# Fitting an antibody to a basic, aromatic patch of acylphosphatase

This site on acylphosphatase, a small enzyme that hydrolyses acyl phosphates, mixes positively charged side chains with aromatic rings and exposed loop backbone. A binder must cover the rings while compensating the polar groups for the water they lose.

Target sequence: MSADLLSVDFEVFGKVQGVFFRKYTQSEAKKLGLVGWVRNTAAGTVQGRVQGPGDQVRQMQEWLKTTGSPQSRIVQAQFTNEQKVQALDFTDFQVVRT

Starting antibody Fv: VH: QVQLQQSGPRLVRPSQTLSLTCAISGDSVSTQGLFWSWIRQSPSRGLEWLGRTYFNGGVDNDYAVSVKSRITVNPDTSRNQFTLQLNSVTPEDTALYYCARLHLDDPERNIWGQGTLVTVSS VL: QSALTQPASVSGSPGQSITISCTGTSSMVEYLDVVSWYQQHPDKAPKVLLYEVDRRLSGVSSRFSGSKSGNTASLTISGLQAEDQADYHCSSRAPYDPVVFGGGTKLTVL

Modelled complex:
Amino acid sequence: MSADLLSVDFEVFGKVQGVFFRKYTQSEAKKLGLVGWVRNTAAGTVQGRVQGPGDQVRQMQEWLKTTGSPQSRIVQAQFTNEQKVQALDFTDFQVVRT
Amino acid sequence: QVQLQQSGPRLVRPSQTLSLTCAISGDSVSTQGLFWSWIRQSPSRGLEWLGRTYFNGGVDNDYAVSVKSRITVNPDTSRNQFTLQLNSVTPEDTALYYCARLHLDDPERNIWGQGTLVTVSS
Amino acid sequence: QSALTQPASVSGSPGQSITISCTGTSSMVEYLDVVSWYQQHPDKAPKVLLYEVDRRLSGVSSRFSGSKSGNTASLTISGLQAEDQADYHCSSRAPYDPVVFGGGTKLTVL
């Protein structure tokens, strides 16, 4: 198994709903070879989980902090439950709609 | 079930302010993360998104570049409605105006009002 | 003038398939799957048929399908029925606005 697989939960605050943020998150995660999921919350934030090789997870975290979708305005990205994992829990990166 | 009911005048004189109201039943205008939009439709321009209001830690708004200098969209939590005000209208603002709960990337949640034809004429 | 270009009209006979095109820029169509298709019958508000290029809303017939190639998204309606006679609008993101609509296509079923 690959050493250095990470799992990180995220929540992104700001102008992040109604700007295709989830779809751009999925696109960036797939580009980096990462798996997990992303959804909108009732609180107006975007949250999810991303897993994969540690260097790629760090790049994804930087994208969630500083870039986002073109029409977004990120106030803050919070990361929790950061841990090494033995295996990935997902096979792709999904937008959760509900 | 959620319903949107529009009201407002159907004739407005040039240079005046067009004001429309969208009353919401079965939902709350103040629910976080719901997008309340105004869209208009005319033969010459087709469908045009004009702007929206939504709660995101407070009231926030987005307006189309083409009308940004003239438009205001406001929620009214006490009456559970939201309004459109479009200043300094000309005959080119003549259109069928819709209000909607409009989620562009989650359209299962969309609900449209019945539409209000507004004529701008002397 | 719309930044998304659709044909003004399309026609077909019952049982045929037709395709309506929607052409924009790379950032509007090619790079991300964010095109939606709306159906609008006379005197009714538009309703979404498809979003994310090819994802059907609940209750939408499988006769409606979507695709894209390069800067052009397409709506295909197979097995045309009289009730399909309507206006069809595409939409996508715009550089400064969250959404822009195409000019619309009138579908006539003969």

Every structure and outcome described here is computed rather than measured. Binder residues are labelled heavy or light, and numbering is sequential along each chain. Each step is compared with the baseline, the best design so far.

## Around the target's helix and glycine loop

Step 1. What does light L32W do?

Prediction: Binding is weaker, so the starting design remains the baseline. Light L32 rests against target Y24, and the much larger tryptophan may not fit there. The variant cannot be placed reliably enough to check.

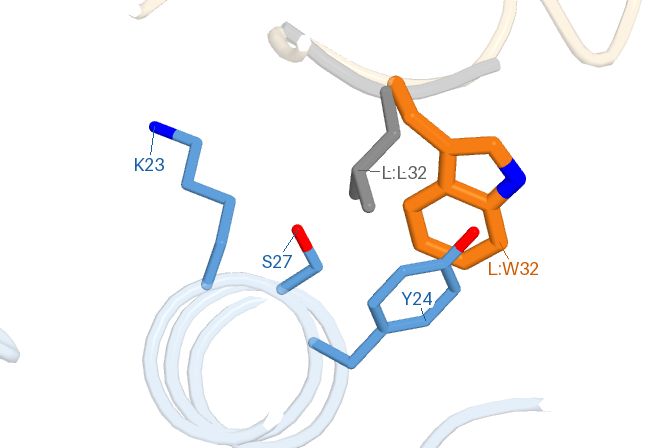
Light L32W near target K23, Y24 and S27, with the old side chain gray, the new one orange and target residues blue. Here and below, any dashes link polar atoms that lie close in one sampled model; the discussion ignores those that don't recur across predictions.

Step 2. What follows from heavy F35R with light D97S?

Prediction: The pair is predicted to be harmful and is dropped. In the baseline, heavy F35 lies against target Q17 and G18, while the backbone of light D97 hydrogen-bonds to target Q71. Arginine may suit this basic site poorly, but the variant's placement is uncertain and neither mutation is isolated.

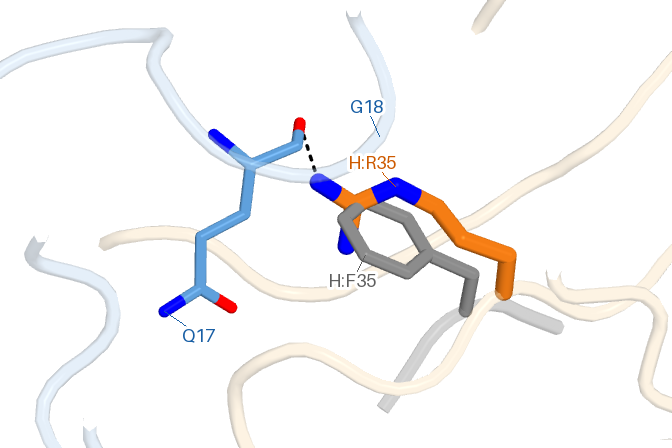
Heavy F35R beside target Q17 and G18.

Step 3. How do heavy R52Y and heavy Y54S fare together?

Prediction: Binding is about the same, and the baseline stays. Heavy position 52 trades a hydrogen bond to the backbone of target G18 for one to target K15. Serine loses the tyrosine's faint touch on that lysine, while heavy D60 gains a salt bridge to it. These and other exchanges appear to balance.

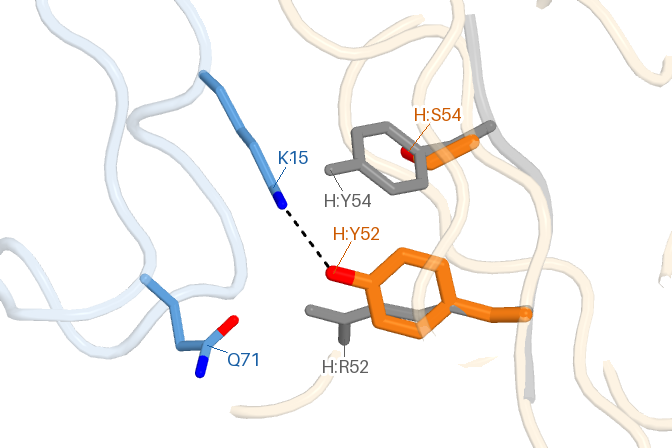
Heavy R52Y and Y54S with target K15 and Q71, the old binder overlaid on the new pose.

Step 4. What about heavy Y54D with heavy D105V?

Prediction: The pair is predicted to destabilize the complex and is set aside. Heavy Y54 only grazes target K15, whereas heavy D105 contacts target F20 and forms a salt bridge with target R22. Valine cannot make that bridge, a plausible cause, though the mutations are not separated and no dependable pose emerges.

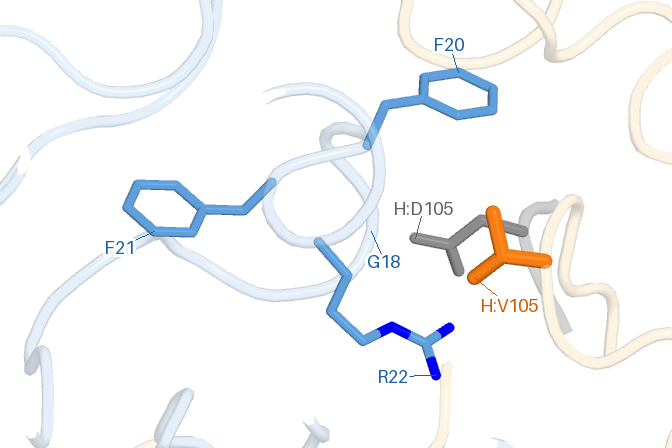
Heavy D105V overlaid on the earlier pose, with target G18, F20, F21 and R22.

Step 5. What does the charge reversal light R93E do?

Prediction: The variant is predicted to bind more tightly and becomes the baseline. Glutamate keeps the contact with target F20 and the hydrogen bond to target Y24, though it no longer packs against that tyrosine. Elsewhere, heavy L104 meets target F20 and heavy R52 leaves target G18. An acid probably complements this positively charged site better than arginine does.

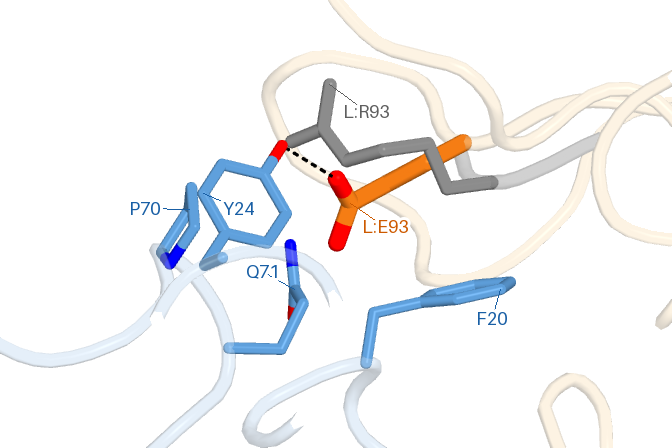
Light R93E among target F20, Y24, P70 and Q71.

## The heavy CDR3 and the light-chain rim

Step 6. How does heavy D105N compare?

Prediction: Binding is far weaker, so aspartate stays. In the baseline it hydrogen-bonds to the backbone of target F20 and pairs with target R22. Asparagine has nearly the same shape but is neutral, which suggests that the charge matters. Its own contacts cannot be modelled reliably.

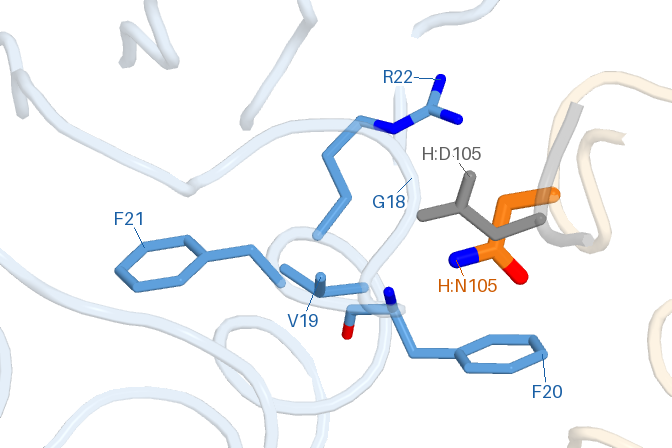
Heavy D105N overlaid on the earlier pose, beside target G18 through R22.

Step 7. What is the effect of light Y96S?

Prediction: The mutation is predicted to be harmless, but is not carried forward. Tyrosine just brushes target Q71, and serine makes no lasting contact, so the ring seems to contribute little.

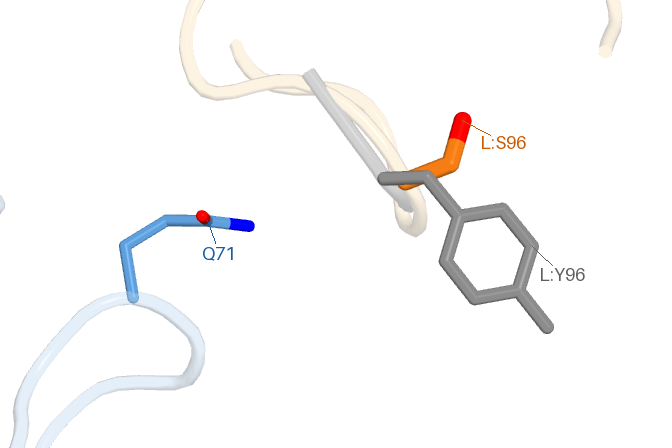
Light Y96S near target Q71.

Step 8. And light R55L?

Prediction: Binding is essentially unchanged, as is the baseline. Light R55 lies against target R97, bringing like charges together. Leucine keeps the packing without the charge, so any repulsion appears to be small or offset by something else.

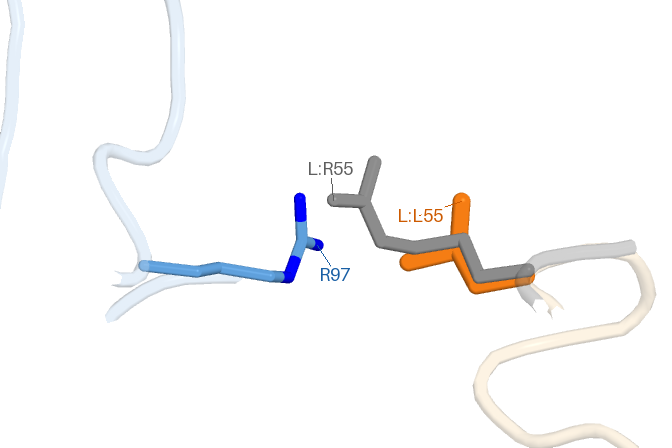
Light R55L beside target R97.

Step 9. What happens with heavy L104M plus heavy D105Y?

Prediction: The effect is strongly negative, and both are discarded. The original residues each contact target F20, while the variant has no trustworthy pose. Tyrosine adds bulk and cannot form the salt bridge to target R22. That explanation fits step 6, although methionine may also contribute.

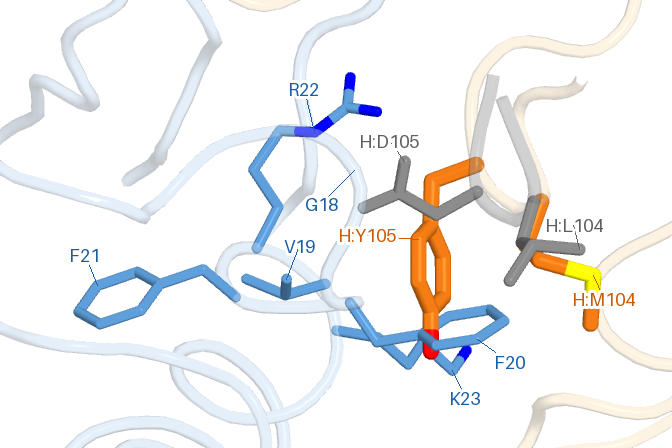
Heavy L104M and D105Y overlaid on the earlier pose, with target G18 through K23.

Step 10. How does heavy F35S combine with light V34W?

Prediction: The net effect is neutral, and neither is kept. Serine gives up the contacts with target Q17 and G18. Valine touches target F20, while tryptophan also reaches target K23 and Y24, hydrogen-bonding to the latter as light L32 loses contact with it. Gains may be cancelling losses.

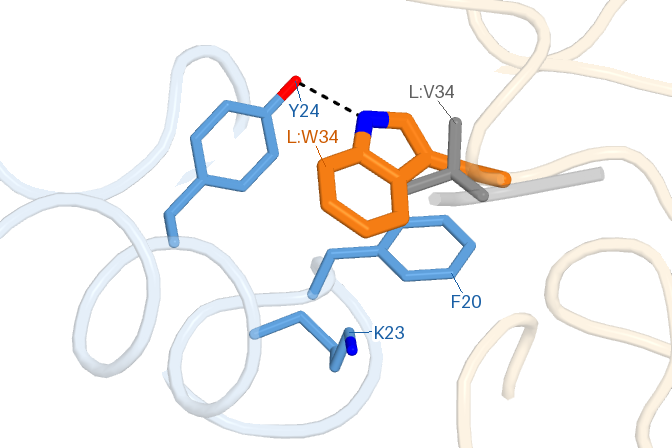
Light V34W with target F20, K23 and Y24.

Step 11. What does heavy D105Q do?

Prediction: This variant is predicted to bind much more weakly and is dropped. Glutamine is neutral and longer than aspartate, so it probably cannot reproduce the fit to target R22 and the neighbouring backbone. Where the variant sits remains uncertain.

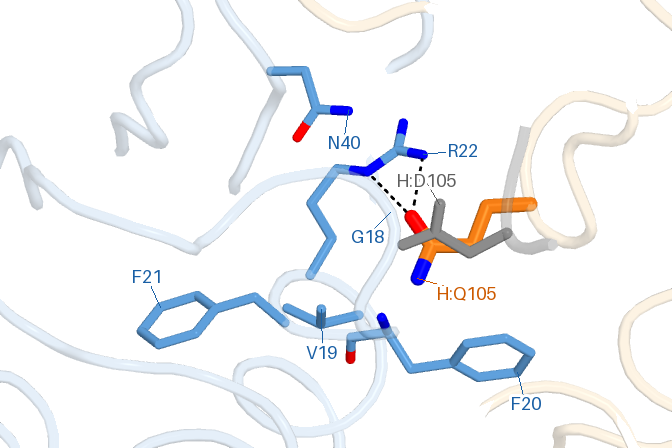
Heavy D105Q with target G18 through R22 and N40.

Step 12. What comes of heavy H103I?

Prediction: Binding is far stronger, making this the new baseline. Histidine has no persistent target contact, and isoleucine only skims target G18, so direct contacts do not explain the gain. Heavy F35 shifts from target Q17 to K15 and V19, and light E52 gains contact with target F20. Isoleucine may help by reshaping the binder's own packing.

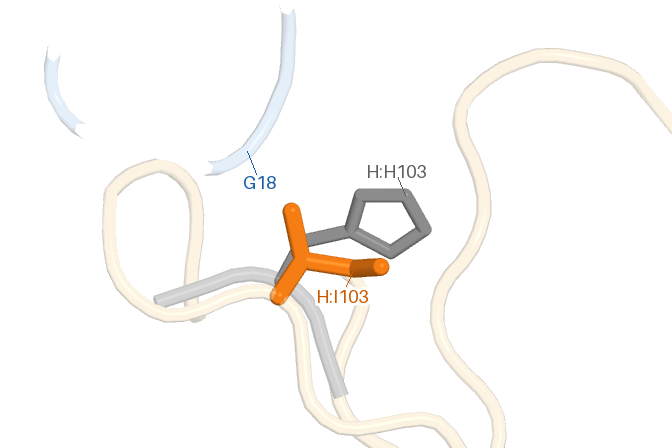
Heavy H103I near target G18.

Step 13. How do heavy L104Y and light R55Y perform?

Prediction: Together they are predicted to be very harmful, and the baseline holds. The tyrosines retain the contacts with target F20 and R97 respectively, so the contacts leave the loss unexplained. Since light position 55 tolerates leucine, crowding at heavy 104 is a reasonable but untested suspicion.

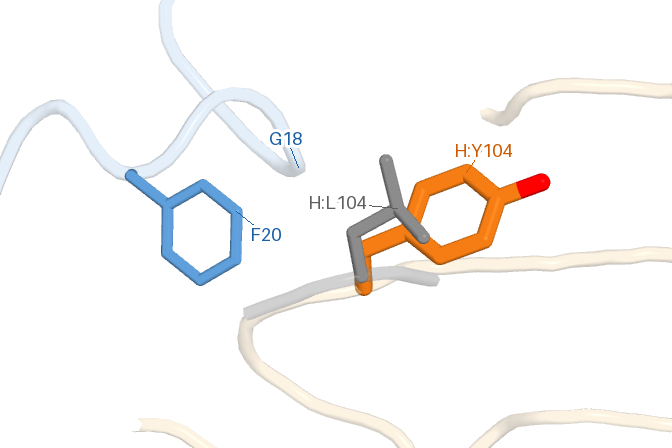
Heavy L104Y beside target G18 and F20.

## The flanking loops of both chains

Step 14. What does light D97G change?

Prediction: The effect is negative, so aspartate is retained. Both residues make only glancing contact with target Q71, which does not explain the difference. Glycine may loosen the loop, or the lost negative charge may matter at a distance.

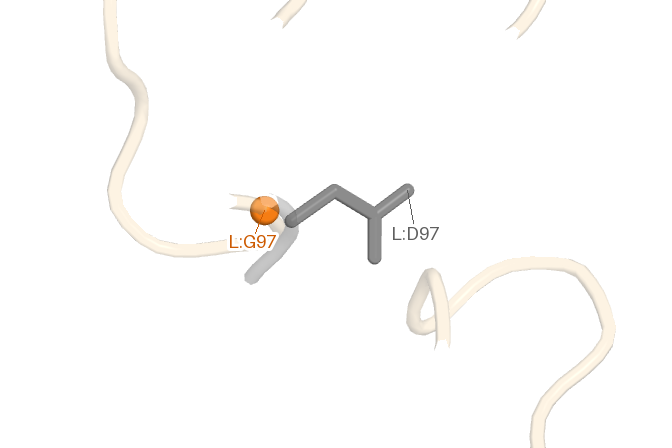
Light D97G, with no target residue close enough to be drawn.

Step 15. How does heavy N56L fare?

Prediction: It is predicted to stabilize the complex and joins the baseline. Both side chains lie against target G14 and K15. Leucine may better suit the hydrocarbon stem of the lysine, without the cost of stripping water from an amide.

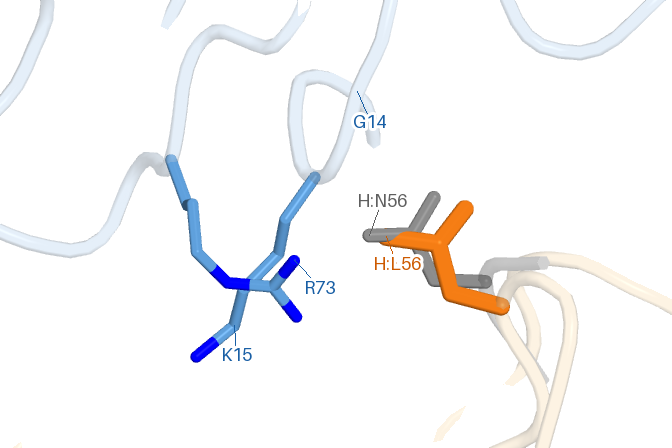
Heavy N56L with target G14, K15 and R73.

Step 16. What results from light L32I with light R55W?

Prediction: The pair is predicted to be helpful, and both are kept. Tryptophan lies against target R97 without a competing charge, possibly making a cation–π interaction. Isoleucine loses leucine's contact with target Y24, but light Y31, D33 and V34 gain contacts with target P70, S27 and K23 respectively. Hydrogen bonds to target R97 are lost elsewhere, and neither mutation can be credited alone.

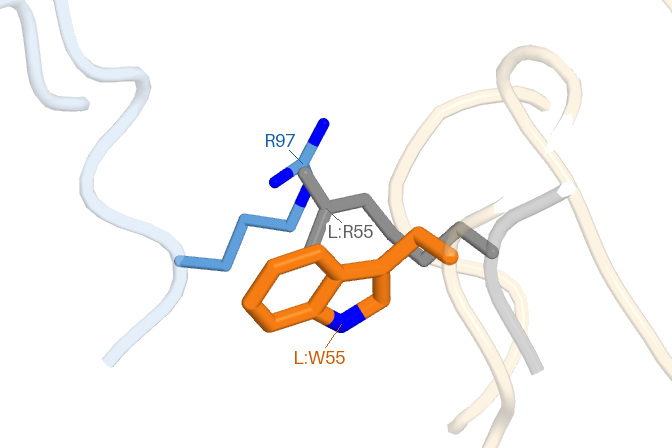
Light R55W beside target R97.

## The whole interface

The best design carries heavy N56L and H103I with light L32I, R55W and R93E. It is predicted to bind far more tightly than the start, with a confidently modelled interface.

Final sequence: VH: QVQLQQSGPRLVRPSQTLSLTCAISGDSVSTQGLFWSWIRQSPSRGLEWLGRTYFLGGVDNDYAVSVKSRITVNPDTSRNQFTLQLNSVTPEDTALYYCARLILDDPERNIWGQGTLVTVSS VL: QSALTQPASVSGSPGQSITISCTGTSSMVEYIDVVSWYQQHPDKAPKVLLYEVDWRLSGVSSRFSGSKSGNTASLTISGLQAEDQADYHCSSEAPYDPVVFGGGTKLTVL

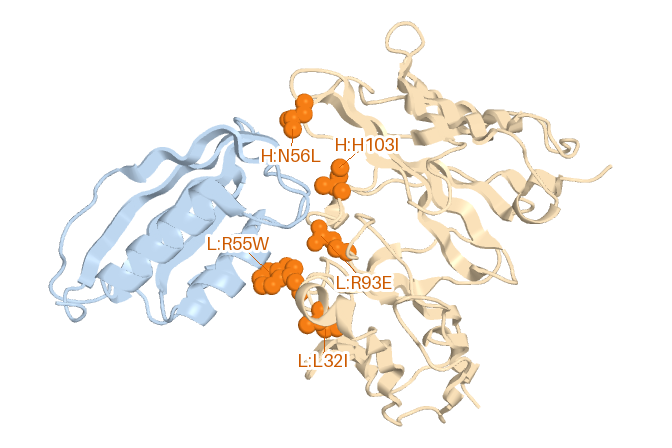
The final complex, with the target pale blue, the binder pale orange and side chains that differ from the start as orange spheres.

At the centre, the predictions favor aspartate at heavy 105, which hydrogen-bonds to the backbone of target G18, V19 and F20 and pairs with target R22. Beside it, they favor aliphatic side chains: isoleucine at heavy 103 and leucine at heavy 104. Glutamate suits light 93, against target F20 and Y24.

Around this centre, the favored design meets positive charges with acids: heavy D62 with target K15, heavy D60 with target R73, and light E52 with target R97. It also offers them nonpolar surfaces, with leucine at heavy 56 and, less certainly, tryptophan at light 55.

The predictions argue against neutral replacements at heavy 105, tryptophan at light 32, glycine at light 97, and tyrosines together at heavy 104 and light 55.